Biochemist: A lysine stands out after a run of hydrophobic strand residues in our target, Mesomycoplasma signal peptidase I.

Target: MFPTLQHGQKIFINRVKSPKRNDIVAFNYKEIVLIKRILGLPGDKIIVKDNEIYINDKKVATFIKSATFLFDGIVPENKFFAVGDNLENSSDSRDFGFFDLDDVIGIL

Starting antibody Fv: VH: QVQLVESGGGVVRPGRSLRLSCAASGFTFSDNYMNWVRQAPGKGLEWVAYIKSDGSEKYYRDSVKGRFTISRDDSKNTLYLQMNSLRTEDTAVYYCARNNSRVDYDGGNPNIFAVWGLGTTVTVSS VL: DIVMTQSPLSLSVTPGEPASISCRSSQSYLENNGKNLVDWYLQKPGHSPQLLIYLVFIRASGVPDRFSGSGSGTEYTLKISRVEAEDVGVYYCMQSTEYPLTFGQGTKLEIK

Co-folded model of the target and the binder:
């Protein structure tokens, strides 16, 4: 656990401090700020299939639109899987794959 | 340079009408969500109305609903506020505001007022 | 309507000292699907408002890093780490989670 101001993290107070599953985060992606909910963090087992998402063997999302990113494995180090709360209108990890934790601006 | 310039303010009696204009330059007006915000003399900011970039969606504060109409003409890069049945309580400086277009939240563009006009003054008095 | 209540309404600060302004909402955005859409504006004397902070904690372009925002639930804070003469004006928080969009009543910051 770090004090955010004492370890060379300039100007950003508590922004990237340990996001948790189900946190809503703001992060940079291709010159746009995205706001999405984290479903998977490094080390989580994730399955994205058949319009469903499982995290650690528990179904956490069902949706109608087709996901183009399909995956069965472990969320990689320094990555996260996130979706919009409006599952049918959001472009998110189901389309782009894993996002980078280094791009997180903060937890909302 | 991004710029918003309001006009059409003036002094009118209660019950009369005014139309405010907001001329936009320096950005692609048709891509942007727009709002009107007002400020009564010596008072705080008060949101008035919203219009989506394609004009398909409009919202109003309750106290102006049915009296004011927000509209846009993309061929002229101009936002409008038609104000009918004006009341003394409508006395304010009126600002137009452009939303921040670089944020995506559930596929929408949230109302973050990134650019503000200079304001135009409306005085409603008998 | 969501009411945004600012505190204090007036603040007098010695140059170089910190300042803090709070904004409390009548509803928790976390109870409303955890959506925290609170922004901060500064209106300098004789000028139009300008965006300072959006989405609780993101500084707008050109805003000095002495400005920071934080908050969750019903309580949101704008901090100025070291007040300068150019920071005088009226500060407004705003929620854009629900229509009608609503501002706080404003906090006037002055130099002692």
């Amino acid at each position: 656990m770090f004090p955010t101001l004492q370890h060379g993290q300039k100007i950003f107070i508590n922004r990237v401090k340990s996001p948790k599953r189900n946190d809503i985060v703001a992060f940079n992606y291709k010159e746009i700020v995205l706001i999405k909910r984290i479903l998977g963090l490094p080390g989580d087992k994730i399955i994205v299939k058949d319009n469903e998402i499982y995290i650690n063997d528990k179904k956490v999302a069902t949706f109608i639109k087709s996901a183009t990113f399909l995956f069965d494995g472990i969320v990689p180090e320094n990555k996260f899987f996130a979706v919009g709360d409006n599952l049918e209108n959001s472009s998110d990890s189901r389309d782009f794959g894993f996002f980078d934790l280094d791009d997180v601006i903060g937890i909302l | 340079q991004v710029q918003l310039v309001e006009s059409g303010g003036g002094v009118v009696r209660p019950g009369r009408s005014l139309r405010l204009s907001c001329a936009a330059s320096g950005f692609t007006f048709s891509d942007n969500y727009m709002n009107w915000v007002r400020q009564a003399p010596g008072k705080g900011l008060e949101w008035v109305a919203y219009i989506k970039s394609d004009g398909s969606e409009k919202y109003y504060r309750d106290s102006v609903k049915g009296r004011f109409t927000i509209s846009r003409d993309d061929s002229k890069n101009t936002l409008y506020l038609q104000m009918n049945s004006l009341r003394t309580e409508d006395t304010a400086v009126y600002y137009c505001a452009r939303n921040n277009s670089r944020v995506d939240y559930d596929g929408g563009n949230p109302n973050i007022f990134a650019v503000w006009g200079l304001g135009t003054t409306v005085t409603v008095s008998s | 309507d969501i009411v945004m209540t600012q505190s204090p309404l007036s603040l007098s600060v010695t140059p170089g000292e910190p300042a803090s302004i709070s904004c409390r909402s009548s509803q928790s955005y976390l109870e409303n699907n955890g959506k925290n859409l609170v922004d901060w504006y500064l209106q300098k004397p004789g000028h139009s408002p300008q965006l300072l902070i959006y989405l609780v904690f993101i500084r707008a372009s050109g805003v000095p890093d002495r400005f920071s925002g934080s908050g969750s639930g019903t309580e949101y804070t704008l901090k100025i780490s070291r007040v300068e003469a150019e920071d005088v004006g009226v500060y407004y928080c705003m929620q854009s989670t629900e229509y009608p969009l609503t501002f706080g009543q404003g906090t006037k910051l002055e130099i002692k």

Structural biologist: That is Lys36. Antibody residues carry HC or LC, for heavy or light chain, numbered sequentially along each; unprefixed residues are the target's. All structures and binding effects here are computed, not measured.

Biochemist: Up, down or flat: binding with tryptophan in place of both HC Val103 and LC Val56?

Structural biologist: Predicted sharply down. HC Val103, in CDR-H3, grazes Ile32, Val33 and Ile35; LC Val56, in CDR-L2, lacks steady contact. The mutant has no reliable pose, and neither mutation can be singled out.

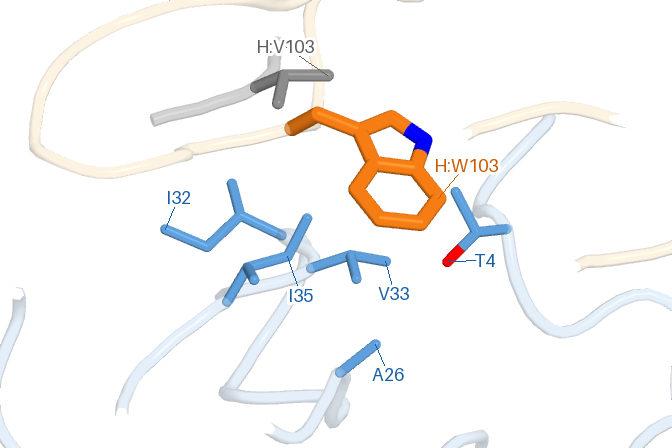
Tryptophan (orange) in place of HC Val103 (gray), with target Ile32, Val33 and Ile35 (blue). Here and below, any dashes link polar atoms that lie close in one sampled model; some don't hold up in repeat predictions, and the text doesn't count them.

Biochemist: Glutamate in place of HC Asp104 would impair recognition. True or false?

Structural biologist: False; predicted recognition improves, making this the reference. Both acids form backbone hydrogen bonds with Val33 and Ile35 and a salt bridge with Lys36. Leu34 packing drops away, while LC Lys35 gains Ile24. Glutamate's longer reach may suit the bridge.

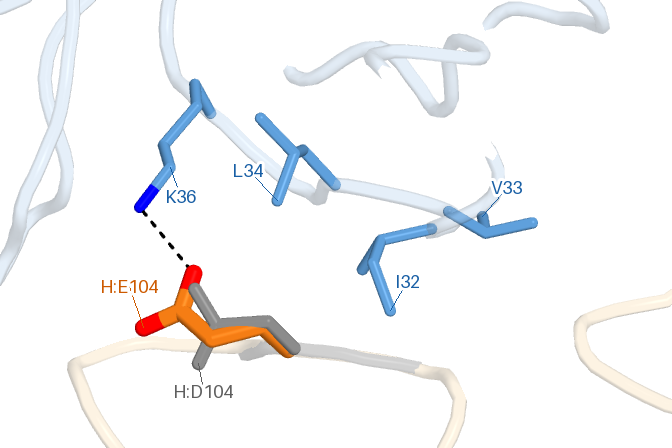
Glutamate in place of HC Asp104, with Val33, Leu34 and Lys36.

Biochemist: Explain what tryptophan in place of HC Val103 does alone.

Structural biologist: It severely impairs predicted binding. Valine's light contacts with Val33 and Ile35 give way to an uncertain pose, suggesting little room beside the strand.

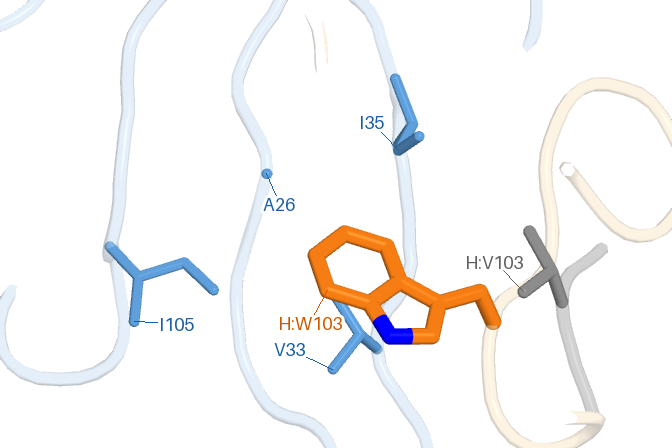
Tryptophan in place of HC Val103, with Val33 and Ile35.

Biochemist: Would glutamine in place of LC Asn32, plus serine in place of LC Phe57, improve on the reference?

Structural biologist: No, a large predicted setback, with no dependable pose. The asparagine has no stable contact, whereas the ring rests on Ile105, Gly106 and Leu108. Losing that hydrophobic cover may matter, though the mutations aren't separated.

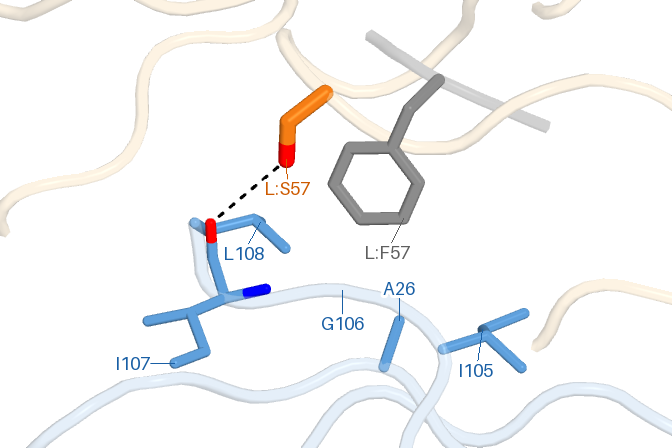
Serine in place of LC Phe57, with Ile105, Gly106 and Leu108.

Biochemist: Is binding impaired by glutamate in place of HC Gly108 with isoleucine in place of LC Val56?

Structural biologist: No, predicted binding is enhanced, and both carry forward. Glutamate brushes Asn89, isoleucine skims Leu108 as valine does, and HC Asp106 gains a backbone hydrogen bond to Asn89. Either mutation could be responsible.

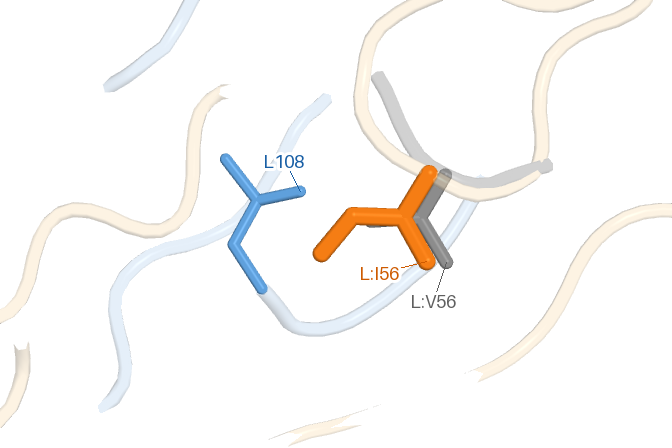
Isoleucine in place of LC Val56, with Leu108.

Biochemist: Is leucine in place of HC Arg102 an improvement?

Structural biologist: No; predicted binding is about level, so arginine stays. The salt bridge to Glu31 goes but the backbone bond to Val33 survives, suggesting the charge is dispensable.

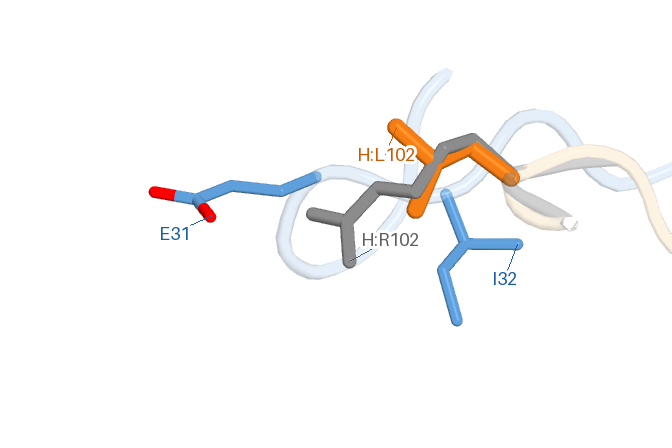
Leucine in place of HC Arg102, with Glu31 and Ile32.

Biochemist: Up, down or flat with isoleucine in place of HC Glu104?

Structural biologist: Predicted far down. Isoleucine keeps the backbone bonds and the current reference's Leu34 packing, but cannot pair with Lys36. That salt bridge appears important.

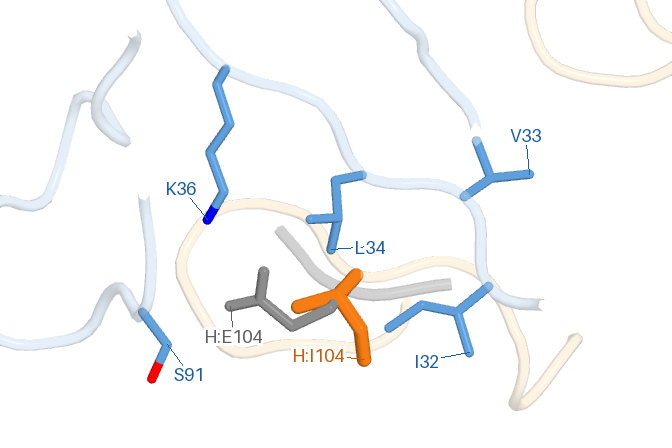
Isoleucine in place of HC Glu104, with Leu34 and Lys36.

Biochemist: Proline in place of HC Val103, with threonine in place of LC Ile56, would impair recognition. True or false?

Structural biologist: True; predicted recognition suffers badly. The originals lightly touch the strand and Leu108, respectively; the mutant cannot be placed confidently. Proline might distort the backbone pairing, but threonine may contribute.

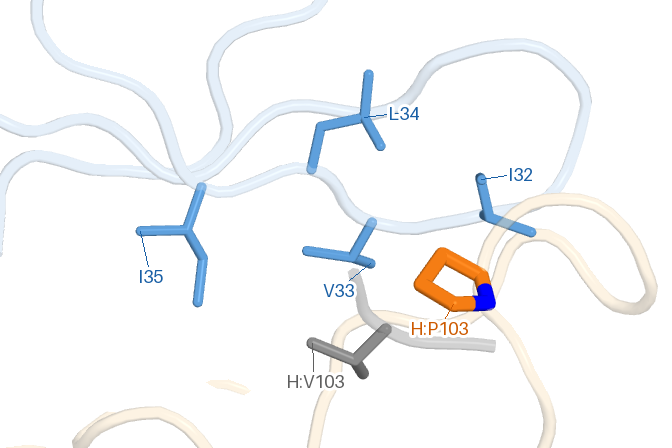
Proline in place of HC Val103, overlaid on the reference pose, with Val33 and Ile35.

Biochemist: Explain what histidine in place of LC Phe57 does.

Structural biologist: It greatly weakens predicted binding. Phenylalanine covers Ile105 through Leu108; histidine keeps only Gly106. The pose shifts, and HC Asp106 loses its Asn89 bond, although HC Val103 settles against Val33. This greasy patch seems to prefer a nonpolar ring.

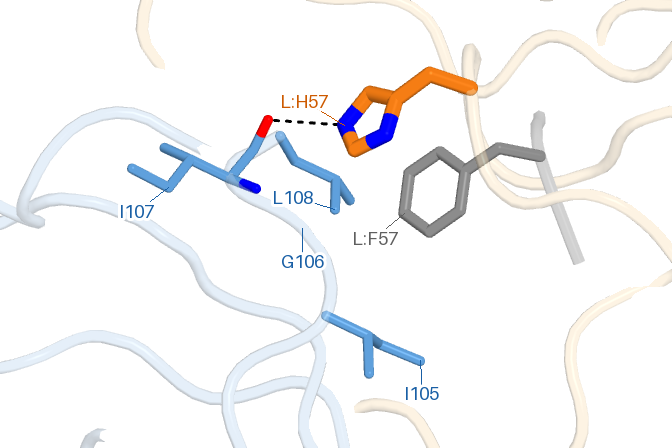
Histidine in place of LC Phe57, with Ile105 through Leu108.

Biochemist: Would glutamine in place of HC Glu104, plus leucine in place of LC Ile58, improve our hit?

Structural biologist: No, a predicted setback. Leucine preserves the Ile105 contact. Glutamine keeps the backbone bonds and trades Leu34 for Ile32, but the Lys36 bridge disappears, as does HC Arg102's to Glu31. Lost charge is a plausible cause, though not isolated here.

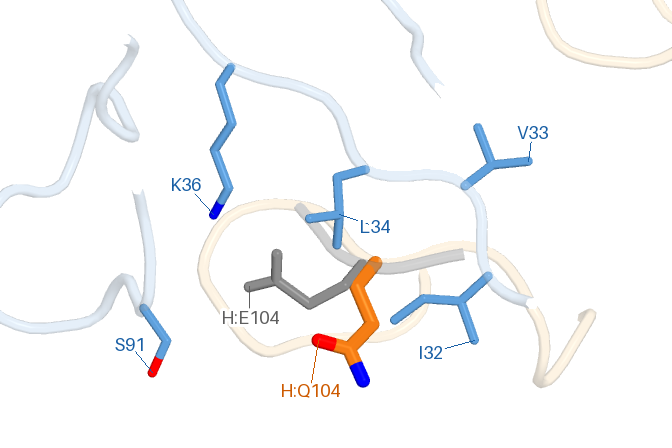
Glutamine in place of HC Glu104, with Ile32, Leu34 and Lys36.

Biochemist: Is binding impaired by histidine in place of HC Asp106 with tyrosine in place of LC Ile58?

Structural biologist: Yes, heavily, in the prediction. Aspartate hydrogen-bonds to the loop backbone at Asp85 and Asn86. In a shifted pose, histidine keeps Asp85 and finds partners including Ile24 and Lys36, but loses Asn86 and Asn89. Tyrosine only grazes Ile105, and LC Phe57 slips off Ile105 and Gly106. With both patches disturbed, either mutation could be responsible.

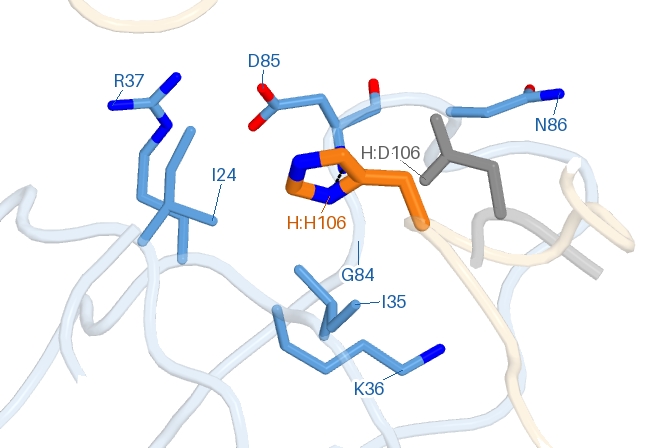
Histidine in place of HC Asp106, with Ile24, Lys36, Asp85 and Asn86.

Biochemist: Is serine in place of both HC Asp106 and HC Gly107 an improvement?

Structural biologist: No, a large predicted regression. Aspartate's hydrogen bonds give way to glancing contacts, and the pose moves. HC Ser107 sits closer against Asn89 than glycine does, and LC Lys35 reaches Leu108, apparently without compensating. The serines' effects can't be separated.

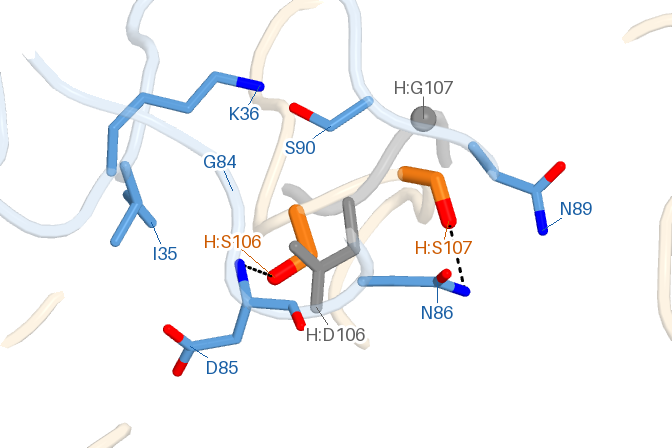
Serine in place of HC Asp106 and HC Gly107, with Asp85, Asn86 and Asn89.

Biochemist: Up, down or flat: alanine in place of HC Pro110 with valine in place of LC Lys35?

Structural biologist: Predicted flat, so the reference stands. Neither proline nor alanine steadily contacts the target. In CDR-L1, lysine brushes Ile24 and Asp85, while valine leans on Ile24. LC Ile56 also closes on Leu108, without evident net benefit.

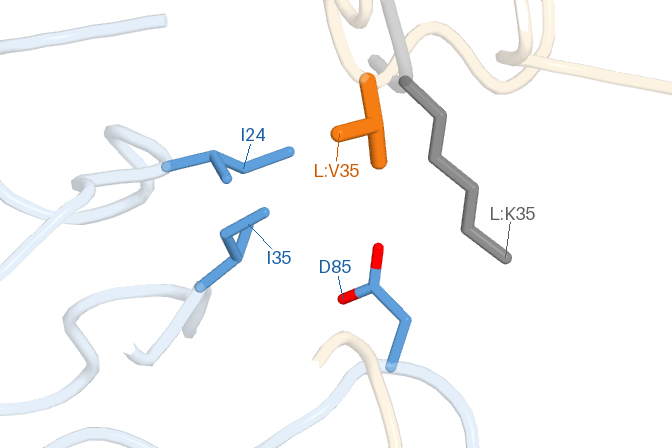
Valine in place of LC Lys35, with Ile24 and Asp85.

Biochemist: Alanine in place of HC Gly107, with glutamine in place of LC Ile58, would impair recognition. True or false?

Structural biologist: True; the predicted loss is large, with no trustworthy pose. Glycine skirts Asn89 and Ser90, and isoleucine rests on Ile105. A stiffer loop or lost hydrophobic contact could explain it.

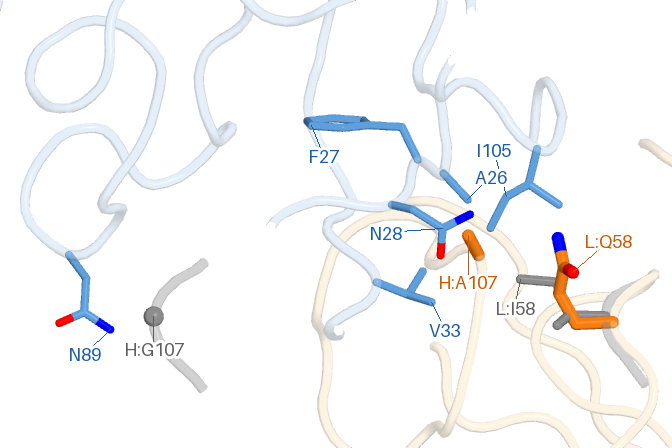
Glutamine in place of LC Ile58 and alanine in place of HC Gly107, overlaid on the reference pose, with Asn89 and Ile105.

Biochemist: Explain what methionine in place of HC Arg102 and asparagine in place of HC Tyr105 do.

Structural biologist: Together they enhance predicted binding, giving a new reference. Methionine lies against Glu31 instead of forming a salt bridge, and keeps the Val33 backbone bond. Asparagine contacts Ile35, like tyrosine. HC Val103 now packs against Val33 and LC Ile56 against Leu108, suggesting a snugger fit that neither mutation can claim alone.

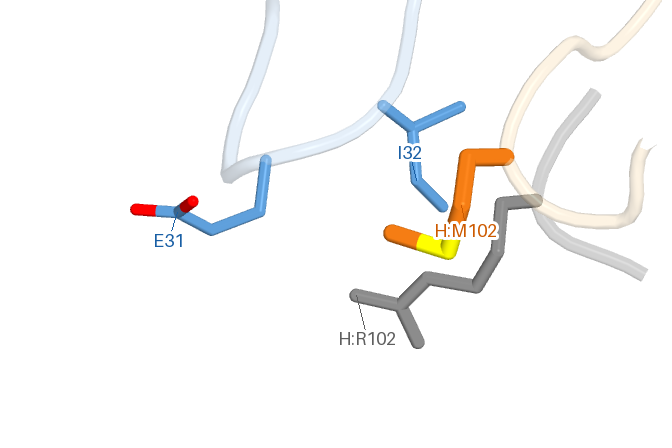
Methionine in place of HC Arg102, with Glu31 and Ile32.

Biochemist: Would methionine in place of LC Leu55 improve on that reference?

Structural biologist: No, a major predicted setback. Methionine retains leucine's Ile35 and Leu108 contacts and adds Val33, which HC Val103 loses. The longer side chain may crowd its neighbor.

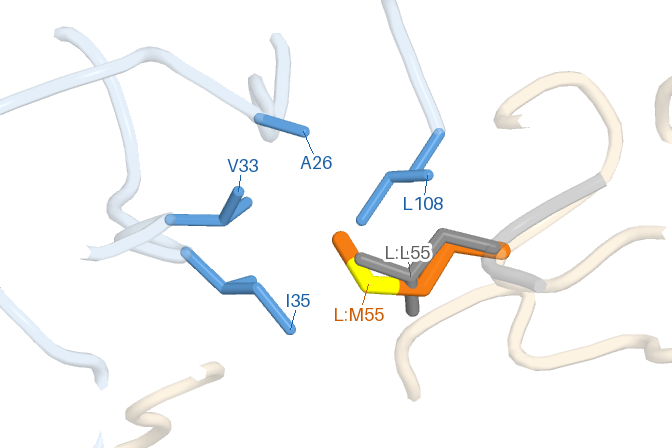
Methionine in place of LC Leu55, with Val33, Ile35 and Leu108.

Biochemist: Is binding impaired by tryptophan in place of HC Asn105?

Structural biologist: Yes, predicted binding is impaired. Tryptophan keeps Ile35 and adds Ile24 and Leu108, so the contacts don't explain the decline.

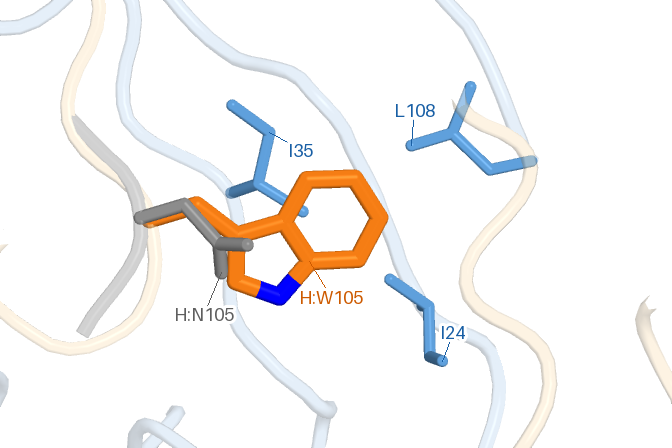
Tryptophan in place of HC Asn105, with Ile24, Ile35 and Leu108.

Biochemist: Which design ranks best overall?

Structural biologist: The one carrying HC Met102, HC Glu104, HC Asn105, HC Glu108 and LC Ile56. Its predicted binding is far better than the start's, with a confidently modelled interface.

Sequence: VH: QVQLVESGGGVVRPGRSLRLSCAASGFTFSDNYMNWVRQAPGKGLEWVAYIKSDGSEKYYRDSVKGRFTISRDDSKNTLYLQMNSLRTEDTAVYYCARNNSMVENDGENPNIFAVWGLGTTVTVSS VL: DIVMTQSPLSLSVTPGEPASISCRSSQSYLENNGKNLVDWYLQKPGHSPQLLIYLIFIRASGVPDRFSGSGSGTEYTLKISRVEAEDVGVYYCMQSTEYPLTFGQGTKLEIK

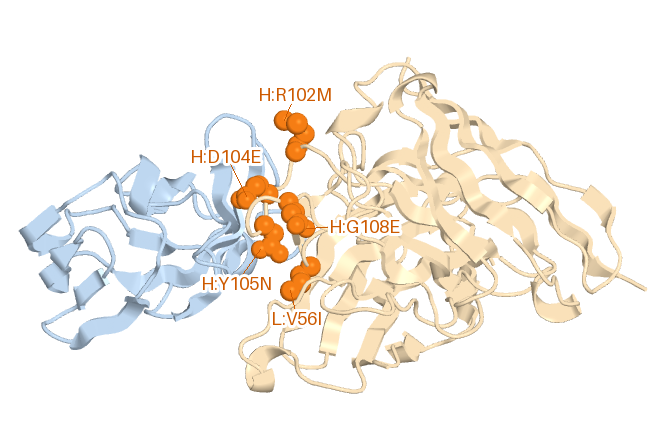
The final complex, target pale blue and antibody pale orange, with side chains differing from the start as orange spheres.

Biochemist: What does this target want from a binder?

Structural biologist: The predictions favor a CDR-H3 backbone paired with Val33 and Ile35, with an acid at HC 104, preferably glutamate, facing Lys36. They also favor hydrophobic CDR-L2 side chains: LC Phe57 across Ile105 through Leu108, and LC Leu55 against Ile35. Paired mutations suggest, less firmly, keeping HC Asp106 for the loop's backbone, HC Gly107 beside it and LC Ile58 on Ile105. HC 102 needs no charge. Avoid tryptophan at HC 103 or HC 105, neutral residues at HC 104, methionine at LC 55 and polar replacements at LC 57.